# Reading a nanobody interface through its mutations

The starting design was a nanobody modelled against a largely helical surface of a bacterial protein, a putative transcriptional regulator with C-terminal CBS domains. Every structure and outcome here is a computer prediction, untested by experiment.

Target sequence, possibly a single domain: MSIAFEKLKARLLANPKVKAEYDALAPEFEIAAELLRARLRAGLSQAELAARMGTSQSTIARLENGQTLPSTKTLLRFAEATGSKMHVRLSAA

Starting nanobody: DVQLVESGGGLVQPGGSLRLSCAASESTFSNYSMAWYRQGPGEQRELVAVITSGGLALYADSVKGRFTISRDNAKNMVYLLMSNLRPEDTAVYYCNRDNTPPWGQGTQVTVSS

Residues are numbered sequentially along each chain, not by an antibody scheme. The binder's CDR2 loop laid V50, L56 and L58 along a target helix bearing A32, A33, L36, R37 and L40, with framework residue L47 also against L40. Binder T52, S53 and G54 hydrogen-bonded to target N65. CDR1 reached target Q46 and Q57, and D98 in CDR3 formed a salt bridge with target R39. Each trial mutated the best design so far, called the parent.

## The polar surface around target Q46, Q57 and N65

Trial 1 made Y32->K/D98->E. Binder Y32 had rested on target Q57, while D98 had paired with R39, lain against S45 and Q46, and bonded to the Q46 backbone. The modelled interface deteriorated, and the variant could not be placed reliably. Glutamate keeps the charge but may have been too long for this site, although losing the tyrosine could also have been responsible.

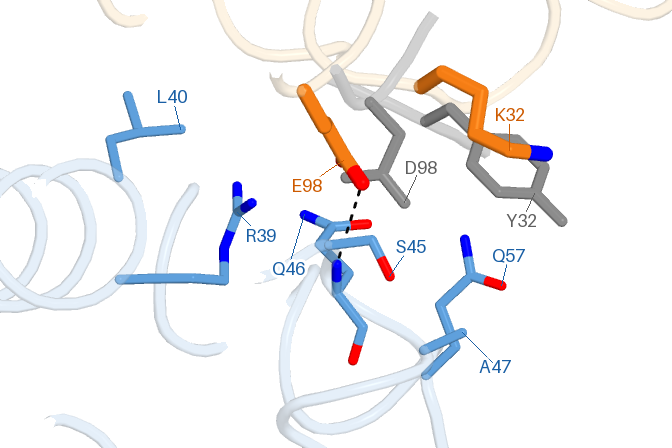
Y32->K/D98->E near target R39, Q46 and Q57, with old side chains gray, new ones orange and target residues blue. Each close-up shows one of several predicted models, with close polar atoms joined by dashes; the text counts only contacts that most of the models share.

In trial 2, N31->Y/S53->A changed binder N31, whose backbone bonded to target Q57, and S53, which bonded to N65 through backbone and side chain. The pair was computed to be strongly unfavorable and gave no dependable binding geometry. Removal of the serine hydroxyl was one plausible cause.

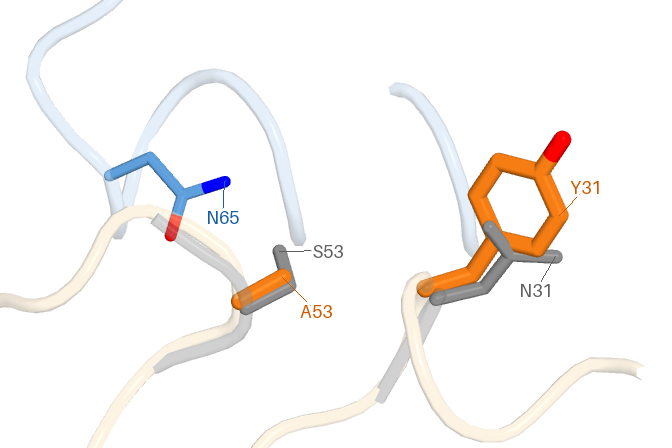
N31->Y/S53->A, laid onto the parent's pose, beside target N65.

Trial 3, S53->Q/G54->F, altered neighboring binder residues that both hydrogen-bonded to target N65. The change was computed to be unfavorable, and the new contacts were uncertain. Glutamine may have reached too far to replace serine's bond, but its effect could not be separated from the phenylalanine's.

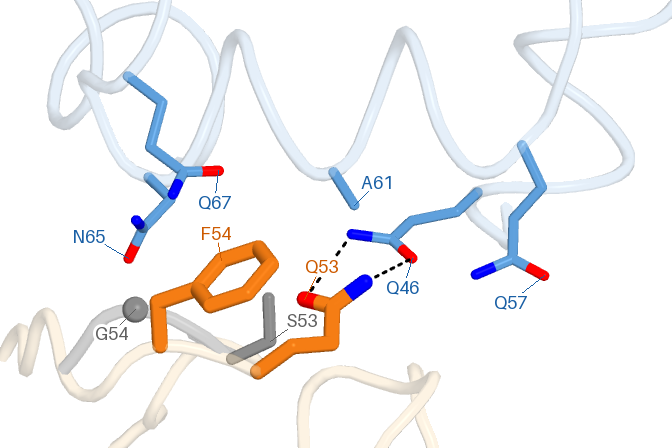
S53->Q/G54->F with target A61, N65 and Q67.

Y32->N/T52->N followed in trial 4. Binder Y32 had touched target Q57, and T52 had leaned on E64 while bonding to N65. The modelled interface deteriorated, with no trustworthy placement of the binder. Asparagine can hydrogen-bond, but perhaps could not replace the packing surface of a ring or a methyl group.

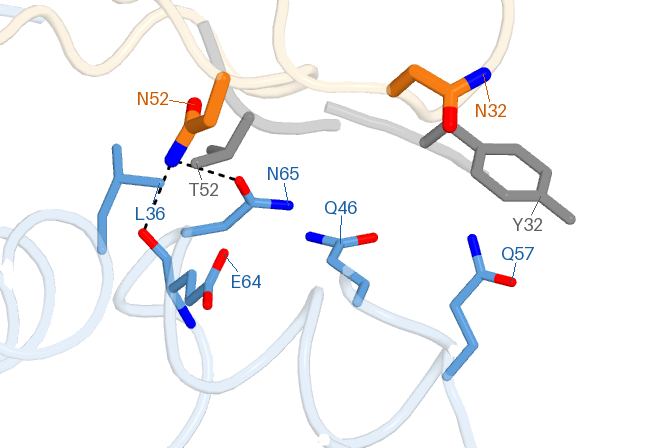
Y32->N/T52->N with target Q57, E64 and N65.

Trial 5 made S33->V/G54->L, where binder S33 had bonded to target Q46 and the G54 backbone to N65. The modelled interface improved, and this variant became the parent. L54 kept the backbone bond and added packing against target N65 and Q67, while V33 only grazed R39, Q46 and E64. Elsewhere, binder N99 gained a bond to the target G43 backbone, and Y32 and T52 lost their packing on Q57 and E64, respectively. Leucine's added surface was a likely contributor, though neither mutation was tested alone.

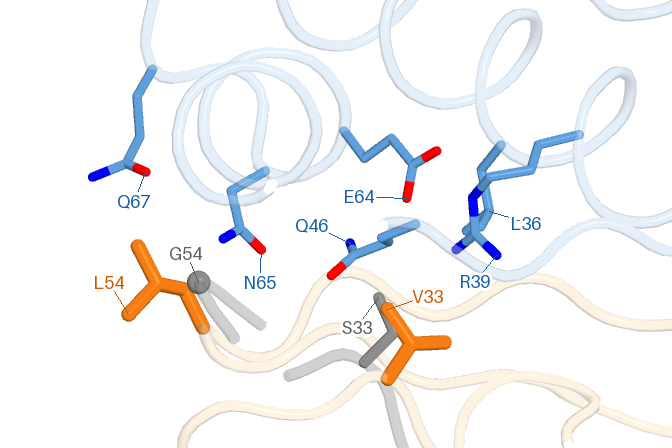
S33->V/G54->L among target R39, Q46, E64, N65 and Q67.

Trial 6 was N31->Q, at a binder position that by then had no stable contact with the target. It was computed to be favorable and was carried forward. Glutamine made no lasting contact either, so the contacts did not explain the gain.

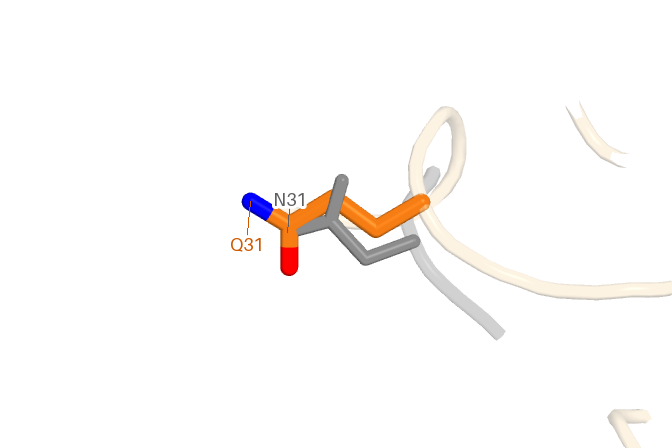
N31->Q, with no target residue close enough to draw.

In trial 7, V33->L lengthened a binder side chain that had been brushing target L36, R39, Q46 and E64. The modelled interface deteriorated sharply. L33 settled against target L36, but packing was lost between binder V50 and L36, D98 and Q46, and N99 and G43. The larger residue probably acted as a wedge, making its own contact at its neighbors' expense.

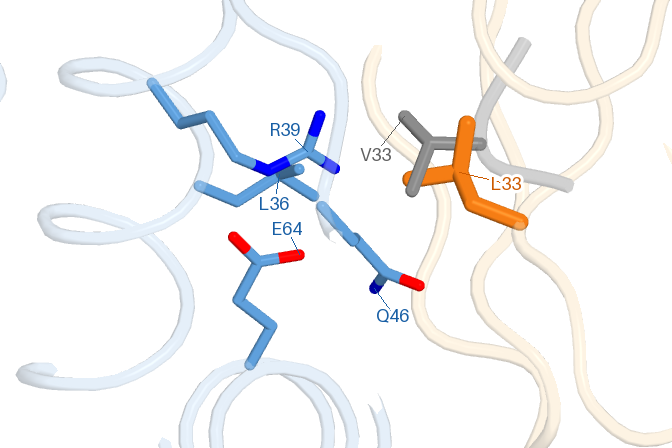
V33->L facing target L36, R39, Q46 and E64.

## CDR2 and CDR3 along the target helices

Trial 8 tested L56->S at the binder leucine that lay against target A32. This mutation was computed to be strongly unfavorable, leaving the binder without a reliable position. A small polar side chain presumably could not cover the nonpolar helix surface as leucine had.

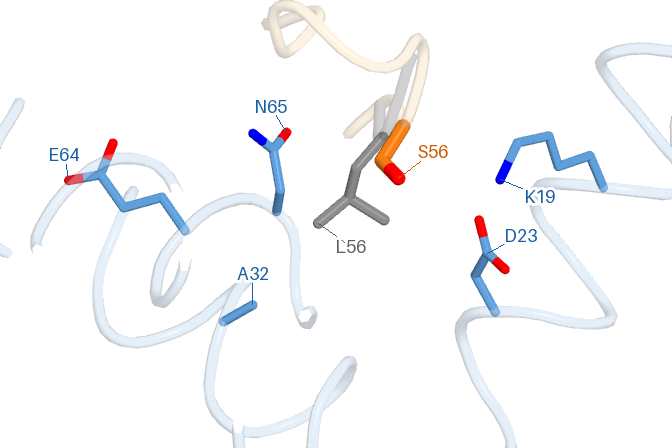
L56->S, laid onto the parent's pose, near target D23, A32 and N65.

Trial 9 combined L54->N/L56->Q. Binder L54 had covered target N65 and Q67 and bonded to N65 through its backbone, and L56 had touched A32. A large deterioration of the modelled interface followed. N54 retained only packing on N65, and Q56 found no consistent partner. Both amides are roughly leucine's size, which suggested that nonpolar character mattered at one or both sites.

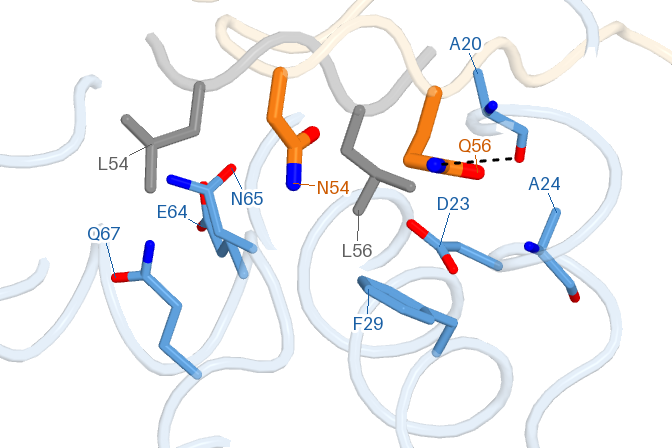
L54->N/L56->Q with target F29, N65 and Q67.

In trial 10, L54->F/L56->P replaced the same binder leucines, the partners of target N65, Q67 and A32. The combination was computed to be highly unfavorable, and its contacts could not be assigned with confidence. Proline may have distorted the loop, or phenylalanine may have fitted poorly at 54. As in trial 3, that phenylalanine came with another mutation, so its own effect stayed unknown.

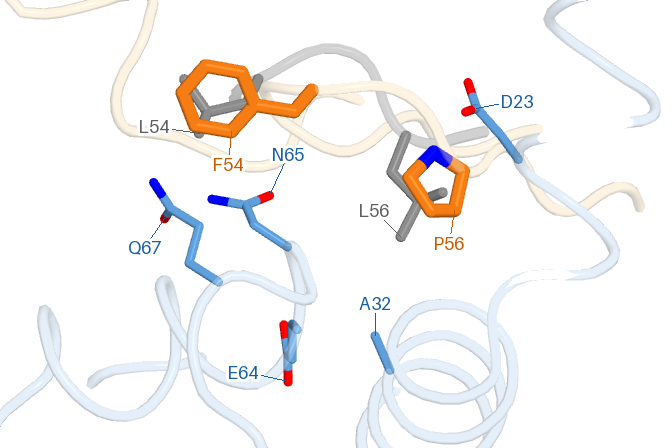
L54->F/L56->P near target A32, N65 and Q67.

Trial 11, L56->V/D98->W, changed the binder's contact with target A32 and its partner for R39, S45 and Q46. The modelled interface deteriorated greatly, and no dependable arrangement emerged. Tryptophan cannot form the salt bridge, and valine has less reach than leucine. Either could have contributed.

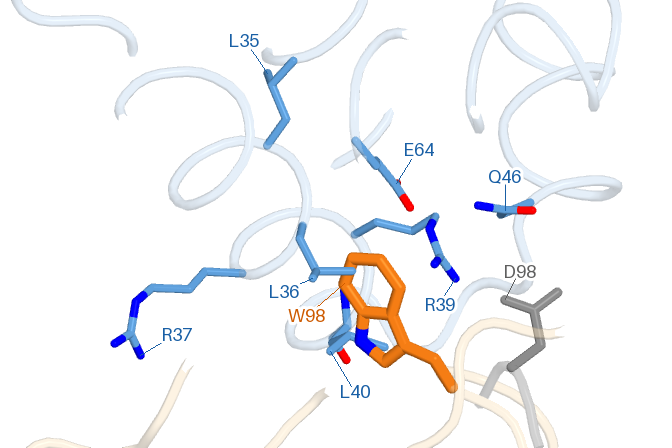
D98->W, laid onto the parent's pose, with target R39, L40 and Q46.

Trial 12 made S53->A alone, at the binder serine that hydrogen-bonded to target N65. It was computed to be strongly unfavorable. Alanine scarcely reached N65, and the backbone bond from binder L54 to N65 also disappeared. The hydroxyl therefore seemed both to engage the target and to hold the adjacent backbone in place. Its loss may have been enough to account for trial 2.

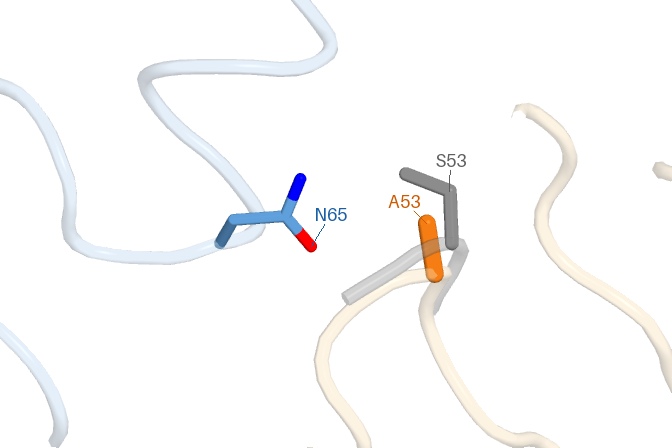
S53->A beside target N65.

S53->H/N99->W came in trial 13. Binder S53 had bonded to target N65, and N99 had nestled against L40 and G43. The modelled interface deteriorated severely, and the binding geometry was uncertain. Bulky rings may have crowded either site, and the result agreed with every earlier variant that replaced S53.

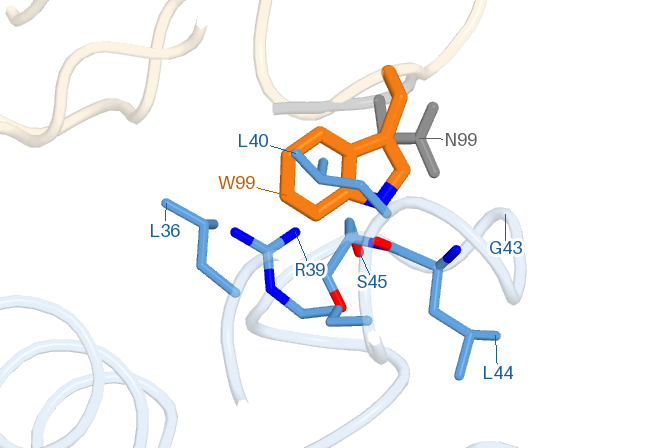
N99->W, laid onto the parent's pose, near target L40, G43 and L44.

Trial 14 made L56->F/Y59->F. Binder L56 had touched target A32, whereas Y59 had no persistent target contact. The pair was computed to be favorable, and both mutations entered the parent. F56 spread across target F29, A32 and A33, while F59 still lacked a steady partner. The broader nonpolar face at 56 was the likelier explanation, consistent with the setbacks in variants carrying serine, glutamine, proline or valine there. A contribution from F59 could not be excluded.

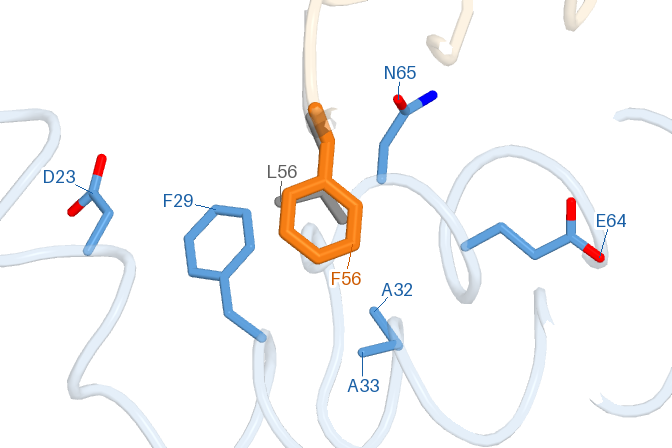
L56->F with target F29, A32 and A33.

## The flanks of CDR3

Trial 15, R97->Y/P101->G, changed binder residues that had no stable contact with the target. The modelled interface deteriorated sharply. Neither replacement engaged the target, so direct contacts offered no explanation.

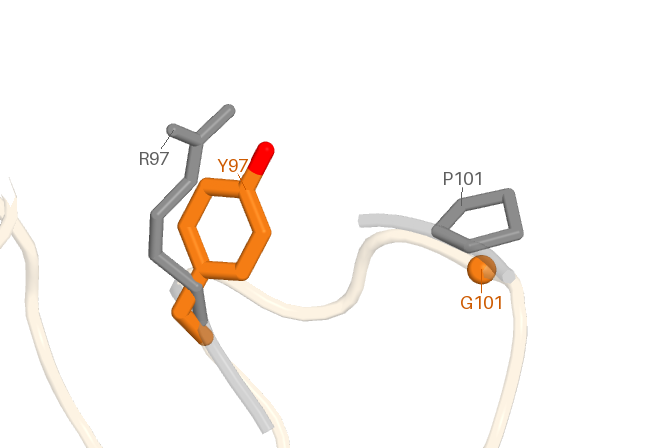
R97->Y/P101->G, with no target residue close enough to draw.

Trial 16 took P101->G by itself, again replacing the noncontacting binder proline. The modelled interface was essentially unchanged, and the parent was kept. Glycine also made no steady contact, and the proline's rigidity appeared dispensable.

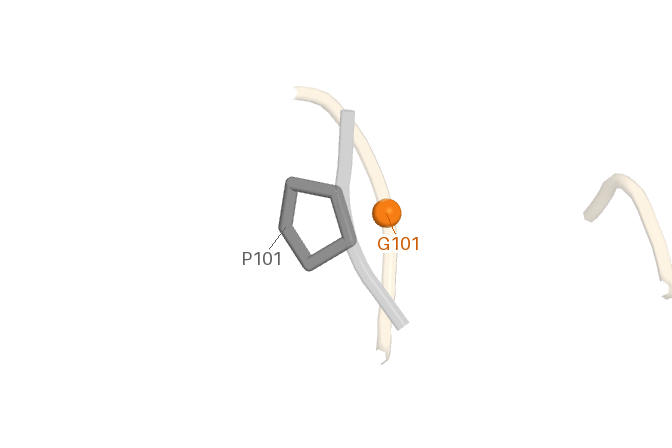
P101->G, with no target residue near enough to appear.

Trial 17 applied R97->Y alone to the binder arginine, which had no regular partner on the target. The mutation was computed to be strongly unfavorable, and the variant had no reliable placement. Together with trial 16, this pointed to R97->Y as the damaging part of trial 15. The arginine may have supported the loop shape that presents D98 and N99, although the contacts did not show this.

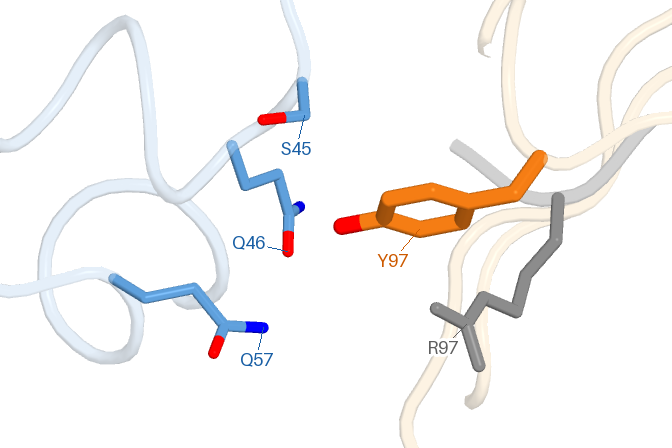
R97->Y, laid onto the parent's pose, with target S45, Q46 and Q57.

## The interface as a whole

The best design came from trial 14 and carried N31->Q/S33->V/G54->L/L56->F/Y59->F. It was computed to be far more favorable than the start, with moderate confidence in its predicted interface.

Final nanobody: DVQLVESGGGLVQPGGSLRLSCAASESTFSQYVMAWYRQGPGEQRELVAVITSLGFALFADSVKGRFTISRDNAKNMVYLLMSNLRPEDTAVYYCNRDNTPPWGQGTQVTVSS

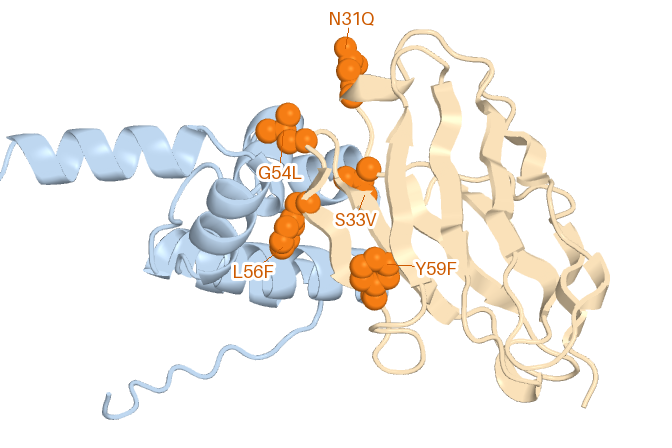
The whole final complex, with the target pale blue, the binder pale orange and side chains that differ from the start as orange spheres.

The predictions favored a binder that covered the target helix from F29 to L40 with nonpolar side chains. Binder position 56 did best as phenylalanine, in a variant that also carried F59. L47, V50 and L58 completed this surface but were never varied.

Polar contacts bordered that patch. Binder T52, the small hydroxyl side chain of S53 and the backbone at 54 held target N65, with leucine at 54 adding packing on N65 and Q67. In CDR3, the short acidic D98 paired with target R39, and N99 bonded to the backbone of L40 and L44. Replacements at 52, 98 and 99 fared poorly, though each was tested only alongside another mutation. In CDR1, the predictions favored glutamine at 31, for no evident reason, and valine over leucine at 33.

They argued against removing the S53 hydroxyl, making position 56 polar, or exchanging R97 for tyrosine, even though that arginine made no steady contact with the target.